Scientist: The target is thioredoxin from Thermodesulfobacteriota: MLRSGSTATVVELDDRKFDQVVGHSSLPVLVDFYSPTCGPCRMMAPVIENLARAYAGRAVIAKLDTSRHQMTAARFQIRGVPTLLFFKNNKLVDQVVGAVPQPEIEQRLNVLLS

The starting design is a 79-residue minibinder: SEREYRRALEFLIYFDKNVLRDERKRREFYDLNREDRYYRRMVYYFERYRRTGDERYARRAVYFFFLFQARWSEEYRRR

Predicted complex (target, then binder):
């Protein structure tokens, strides 16, 4: 039974929790950098929710509001939203800019599962 | 490029299936984006593509989807 870090729901991050969740995860972490008013970000939200359900126990699916948590967005040089960052072992290993199909995100996550 | 077009079209097909065909979600997204003519034109042409199978409508829908994304990326950088 899943206990923490990888539930069927999207983990909301902030500037303080980012390193805790990403740095201490034994699973790959996908972070959706978004803004609440951003149209393409809203279009991606159902995809991110589906991924959280599909990857429960296998990857942490998270999101971070760039309008409220600007330090983390600046740290990773986010230049537009949505941007998906993929982490494994506390290292940034892949990036996708813009809204993309769920299968493309799954392909990238599956590479990180091992 | 053709690869970028197909990638975007796949995303719009997903969005149509999960949002535009659901009356409540379609209305919710319309309300959230009613001031954005790129969003409205994207939806208009995608719905025409769905009904006719005419790929020229799909290409127009993707064109407006790219404009919609570019606007929000530019908006982000101005903050």
């Amino acid at each position: 039974m899943l206990r923490s870090g990888s539930t069927a729901t999207v983990v909301e991050l902030d500037d303080r929790k980012f390193d805790q969740v990403v740095g201490h995860s034994s699973l790959p972490v996908l972070v959706d950098f978004y803004s609440p008013t951003c149209g393409p970000c809203r279009m991606m939200a159902p995809v991110i929710e589906n991924l959280a359900r599909a990857y429960a126990g296998r990857a942490v699916i998270a999101k971070l509001d760039t309008s409220r948590h600007q330090m983390t967005a600046a740290r990773f040089q986010i230049r537009g939203v949505p941007t998906l960052l993929f982490f494994k072992n506390n290292k940034l290993v892949d990036q996708v800019v813009g809204a993309v199909p769920q299968p493309e995100i799954e392909q990238r996550l599956n590479v990180l599962l091992s | 490029s053709e690869r970028e077009y197909r990638r975007a079209l796949e995303f719009l097909i997903y969005f149509d299936k999960n949002v535009l065909r659901d009356e409540r979600k379609r209305r919710e997204f319309y309300d959230l984006n009613r001031e954005d003519r790129y969003y409205r034109r994207m939806v208009y042409y995608f719905e025409r593509y769905r009904r006719t199978g005419d790929e020229r409508y799909a290409r127009r829908a993707v064109y407006f989807f790219f404009l919609f994304q570019a606007r929000w990326s530019e908006e982000y950088r101005r903050r």

Where do they meet?

Colleague: The binder's helices cover a largely nonpolar patch around target Pro40, Met43, Ala99 and Pro101, flanked by target Arg42 and Glu104. All structures and binding changes here are computed, not measured.

Scientist: Which way does binder Arg79 to Thr shift affinity?

Colleague: Neither way, by prediction. Neither side chain holds a contact with the target from this terminal position. The starting design remains the running best.

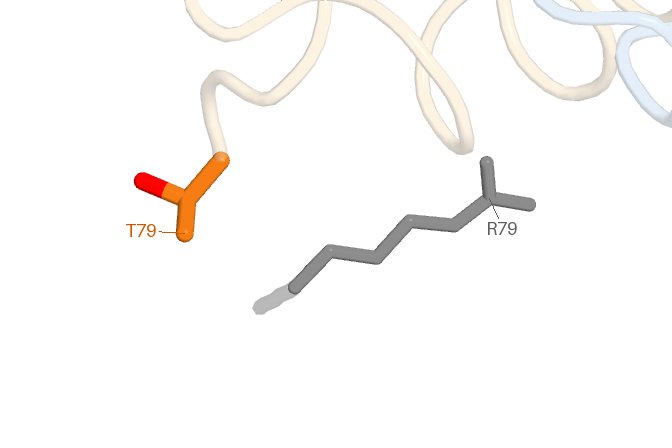
Arg79 to Thr, with the old binder overlaid on the new pose and no target residue near enough to draw; close-ups show old side chains gray, new ones orange and target residues blue. The close-ups each come from a single predicted structure, whose polar contacts are dashed; only those that persist from model to model count as bonds in the text.

Scientist: Does Phe65 to Ile with Gln69 to Phe weaken binding?

Colleague: Yes, predicted binding falls sharply. In helix 4, Phe65 rests against target Met43 and Ala99, while Gln69 meets target Pro40 and hydrogen-bonds to the target's Ala99 backbone. The candidate cannot be placed reliably, so its new contacts are unknown.

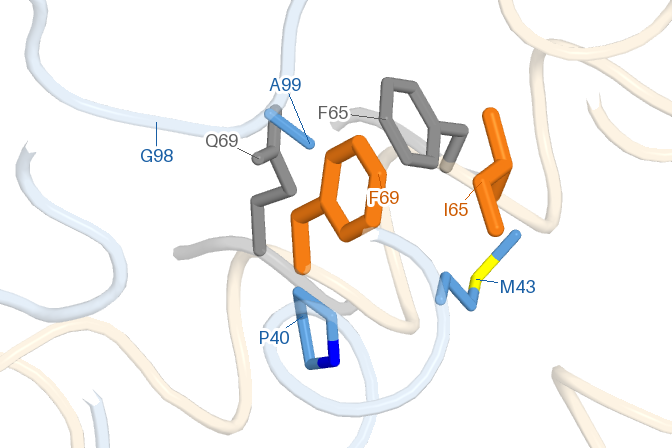
Phe65 to Ile and Gln69 to Phe, near target Pro40, Met43 and Ala99.

Scientist: Would you keep or drop Gln69 to Tyr alone?

Colleague: Drop it; modelled binding suffers badly, again without a trustworthy pose. An aromatic ring probably fits poorly where the slimmer glutamine reaches the target backbone.

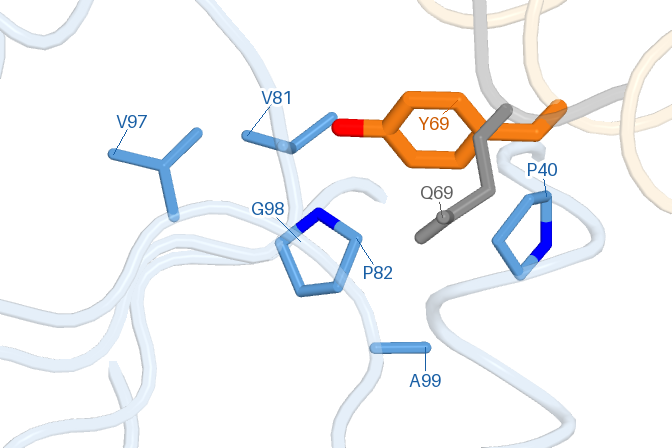
Gln69 to Tyr, near target Pro40, Val81 and Ala99.

Scientist: How does Tyr14 to Gln compare with the running best?

Colleague: It is predicted to outperform it. In helix 1, tyrosine lies against target Val47 and hydrogen-bonds to target Asn50. Glutamine instead bonds to both the backbone and side chain of target Gln102, which may suit its flexible amide. Gln14 carries forward.

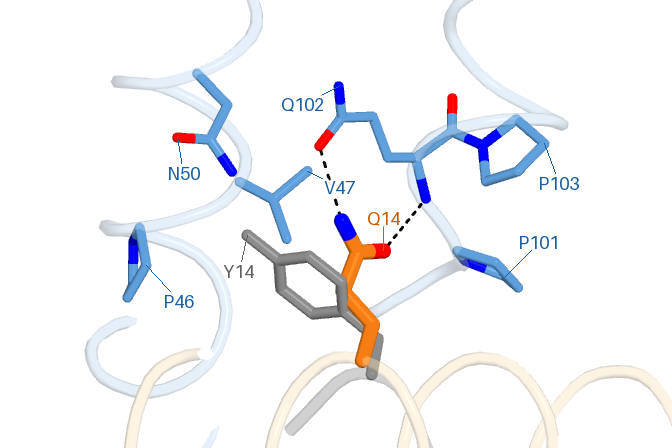
Tyr14 to Gln, near target Val47, Asn50 and Gln102.

Scientist: I need something at least as good as the running best. Does Ser73 to Asp clear that bar?

Colleague: Yes, and it surpasses it in the predictions. Serine has no lasting target contact, while aspartate brushes the target's Arg79, Gly80 and Val81 loop. A negative charge near that arginine may help, though no salt bridge appears. Asp73 stays.

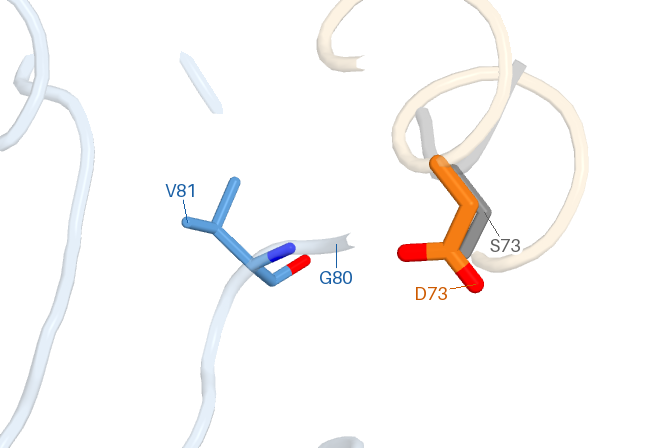
Ser73 to Asp, near target Gly80 and Val81.

Scientist: Is Arg7 to Ile with Phe29 to Trp a gain or a loss?

Colleague: A predicted wash. Ile7 keeps the packing against target Val100 and Pro101 but cannot form arginine's salt bridge to target Glu104. Trp29 covers target Arg42 and Met43 as phenylalanine does. Elsewhere, binder Asp73 gains a hydrogen bond and Gln14 loses one. Neither substitution is retained.

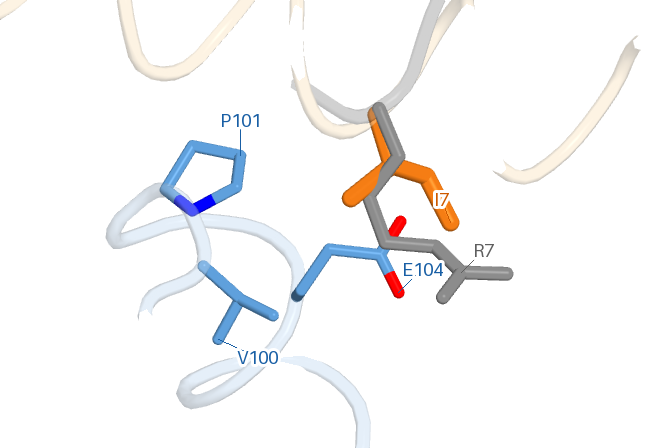
Arg7 to Ile, near target Val100, Pro101 and Glu104.

Scientist: In which direction does Asn18 to His move affinity?

Colleague: Expected affinity is unchanged. Histidine gives up asparagine's contact with target Pro46. Binder Asp73 gains a hydrogen bond to the target's Val81 backbone while Gln69 loses its bond to target Ala99, perhaps an even trade. Asn18 stays.

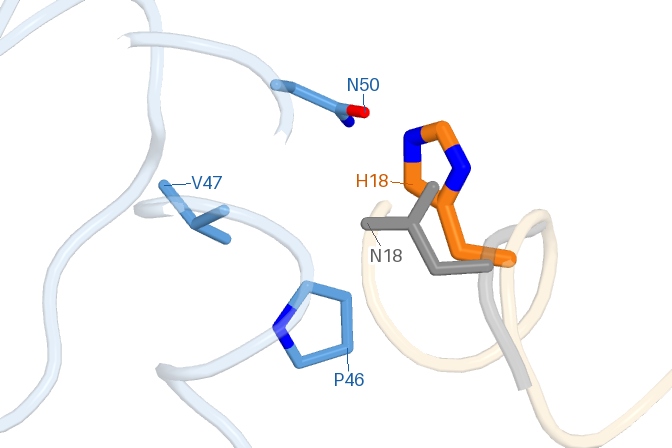
Asn18 to His, near target Pro46, Val47 and Asn50.

Scientist: Does Tyr76 to Asp with Arg77 to Gln weaken binding?

Colleague: Yes, it is predicted to. Tyr76 lies along the target loop from Ile78 to Val81 and hydrogen-bonds to its Ile78 backbone, while Arg77 grazes target Arg79. Neither replacement maintains a contact. Losing the broad ring is the likelier cause, but the substitutions come together.

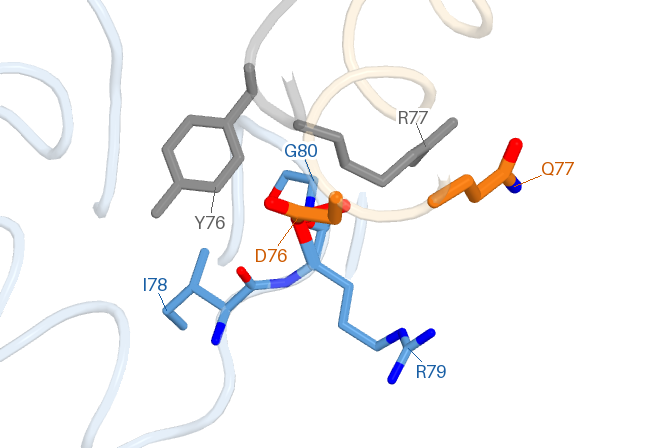
Tyr76 to Asp and Arg77 to Gln, with the old binder overlaid on the new pose, near target Ile78, Arg79 and Gly80.

Scientist: Keep or drop Asn33 to Glu with Phe68 to Gln?

Colleague: Keep it; computed binding improves. The local contacts don't explain why: Glu33 loses asparagine's faint touch on target Gly39, and Gln68 only skims target Pro40 and Met43, where phenylalanine packs. The gain may come from the binder resettling, since its Asp31 now forms a salt bridge with target Arg42, its Glu28 backbone hydrogen-bonds to that arginine, and its Tyr39 reaches target Met43. Both substitutions carry forward.

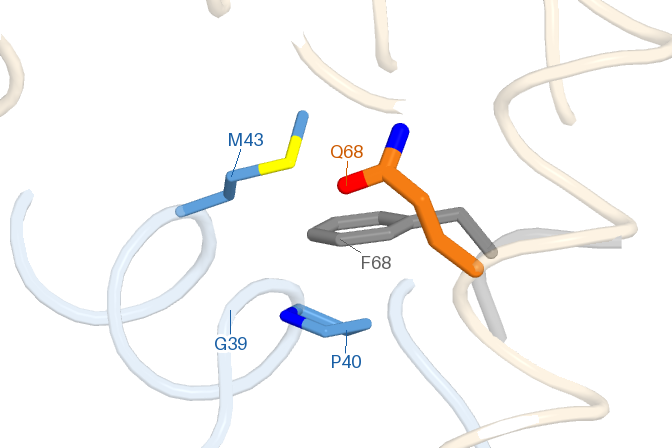
Phe68 to Gln, near target Gly39, Pro40 and Met43.

Scientist: How does Glu10 to Arg with Phe15 to Tyr measure up?

Colleague: It probably matches the running best in modelled binding. Position 10 leans on target Pro101 with either charge, and either ring at 15 meets target Met43. Neither substitution is adopted.

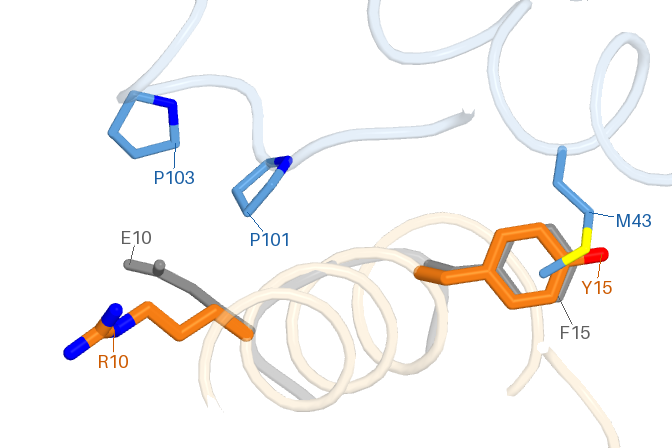
Glu10 to Arg and Phe15 to Tyr, near target Met43, Pro101 and Pro103.

Scientist: Is binder Val19 to Arg with Arg79 to Met at least as good as the running best?

Colleague: No, it is predicted to fall short. Arg19 loses valine's light touch on target Pro46. Binder Arg79 grazes target Ser35, Thr66 and Ser67, whereas methionine grazes only Thr66. Binder Asp31 also loses its salt bridge to target Arg42, which may matter more.

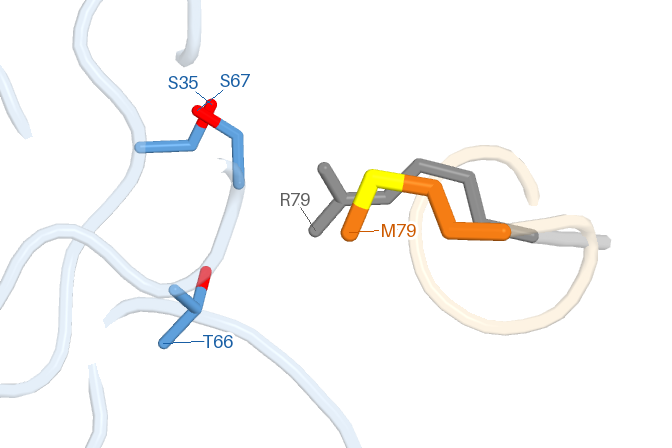
Binder Arg79 to Met, near target Ser35, Thr66 and Ser67.

Scientist: Is Phe15 to Met with Leu32 to Tyr a gain or a loss?

Colleague: A large predicted loss. Yet position 15 still meets target Met43, and position 32 still meets target Arg42, so the contacts leave this unexplained.

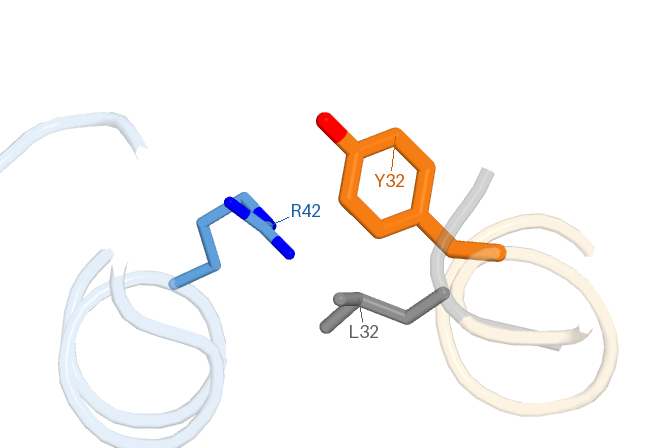
Leu32 to Tyr, with the old binder overlaid on the new pose, near target Arg42.

Scientist: Which way does affinity go for Leu32 to Tyr with Tyr39 to Leu?

Colleague: Steeply downward, by prediction. Leu39 scarcely reaches target Met43, which tyrosine covers. Tyr32 stays against target Arg42, but that arginine loses binder Glu28 and Asp31 and pairs with Glu33 instead. Both candidates carrying Tyr32 fare badly, suggesting the ring is too bulky, though neither isolates it.

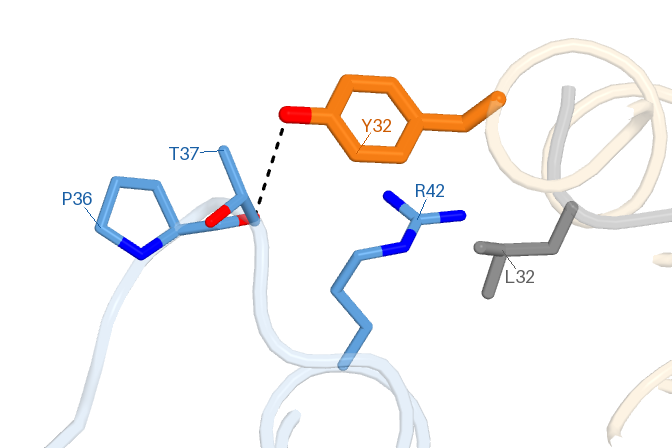
Leu32 to Tyr, with the old binder overlaid on the new pose, near target Pro36, Thr37 and Arg42.

Scientist: Does Phe15 to His with Arg77 to Leu weaken binding?

Colleague: No, computed binding looks unaffected. Histidine keeps a ring against target Met43, and leucine packs against target Arg79, which binder Arg77 only brushes. The running best stands.

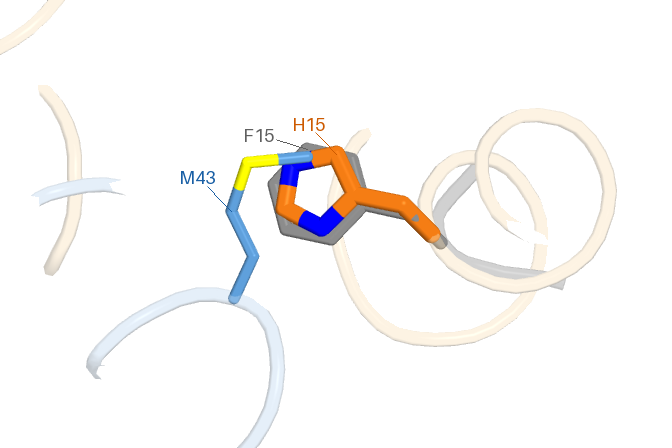
Phe15 to His, near target Met43.

Scientist: Would you keep Arg7 to Lys with Arg77 to Ala?

Colleague: Either way; predicted binding doesn't shift, so neither is carried forward. Lysine loses the packing against target Val100 and Pro101 but preserves the salt bridge to target Glu104. Alanine gives up only a marginal contact with target Arg79.

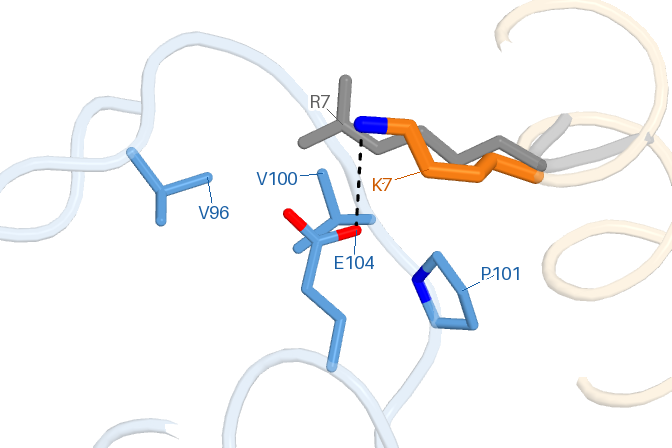
Arg7 to Lys, near target Val100, Pro101 and Glu104.

Scientist: How does binder Phe29 to Glu with Arg79 to Lys compare with the running best?

Colleague: It is expected to underperform. Glu29 gains a salt bridge to target Arg42 but loses phenylalanine's contact with target Met43, and Lys79 loses arginine's faint contacts. The new charge pair may not repay the lost nonpolar packing.

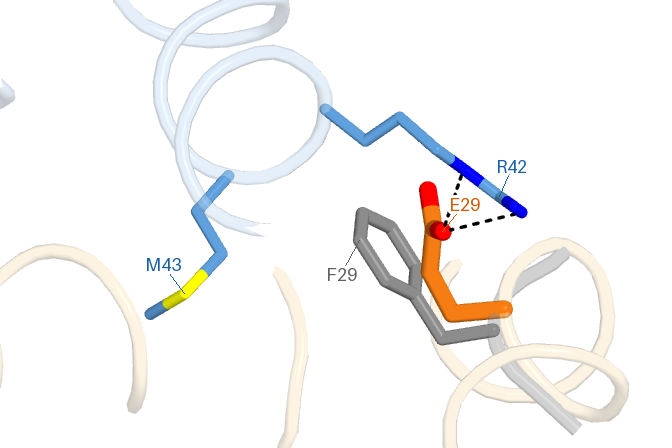
Phe29 to Glu, near target Arg42 and Met43.

Scientist: Which design is best overall?

Colleague: The one combining Tyr14 to Gln, Asn33 to Glu, Phe68 to Gln and Ser73 to Asp. It has a confidently modelled interface and is predicted to bind far better than the start: SEREYRRALEFLIQFDKNVLRDERKRREFYDLEREDRYYRRMVYYFERYRRTGDERYARRAVYFFFLQQARWDEEYRRR

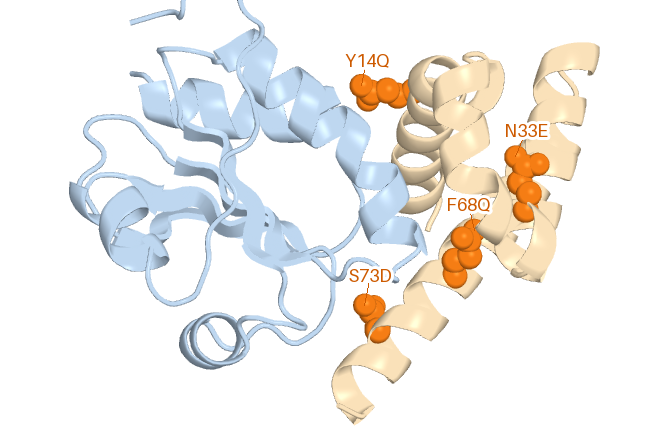
The final complex, with the target pale blue, the binder pale orange and side chains that differ from the start as orange spheres.

Scientist: What does this target want from a binder?

Colleague: The predictions favor nonpolar and aromatic side chains around target Met43, supplied by binder Phe11, Phe15, Phe29, Tyr39, Met42 and Phe65, with other rings tolerated at 15. Binder Trp72 covers target Thr37, Cys38 and Pro40, while Tyr76 follows the target's Ile78 loop.

They also favor amides that reach the target backbone: binder Gln14 to target Gln102, and binder Gln69, now bonded to target Val81. Asp73 helps beside that loop. Binder Asp31 and Leu32 hold target Arg42, and binder Arg7 and Lys25 pair with target Glu104 and Glu49, although the charge at 7 appears dispensable.

They argue against an aromatic ring at binder position 69. Less certainly, because those substitutions come in pairs, they disfavor tyrosine at 32, arginine at 19, and acids replacing the rings at 29 and 76.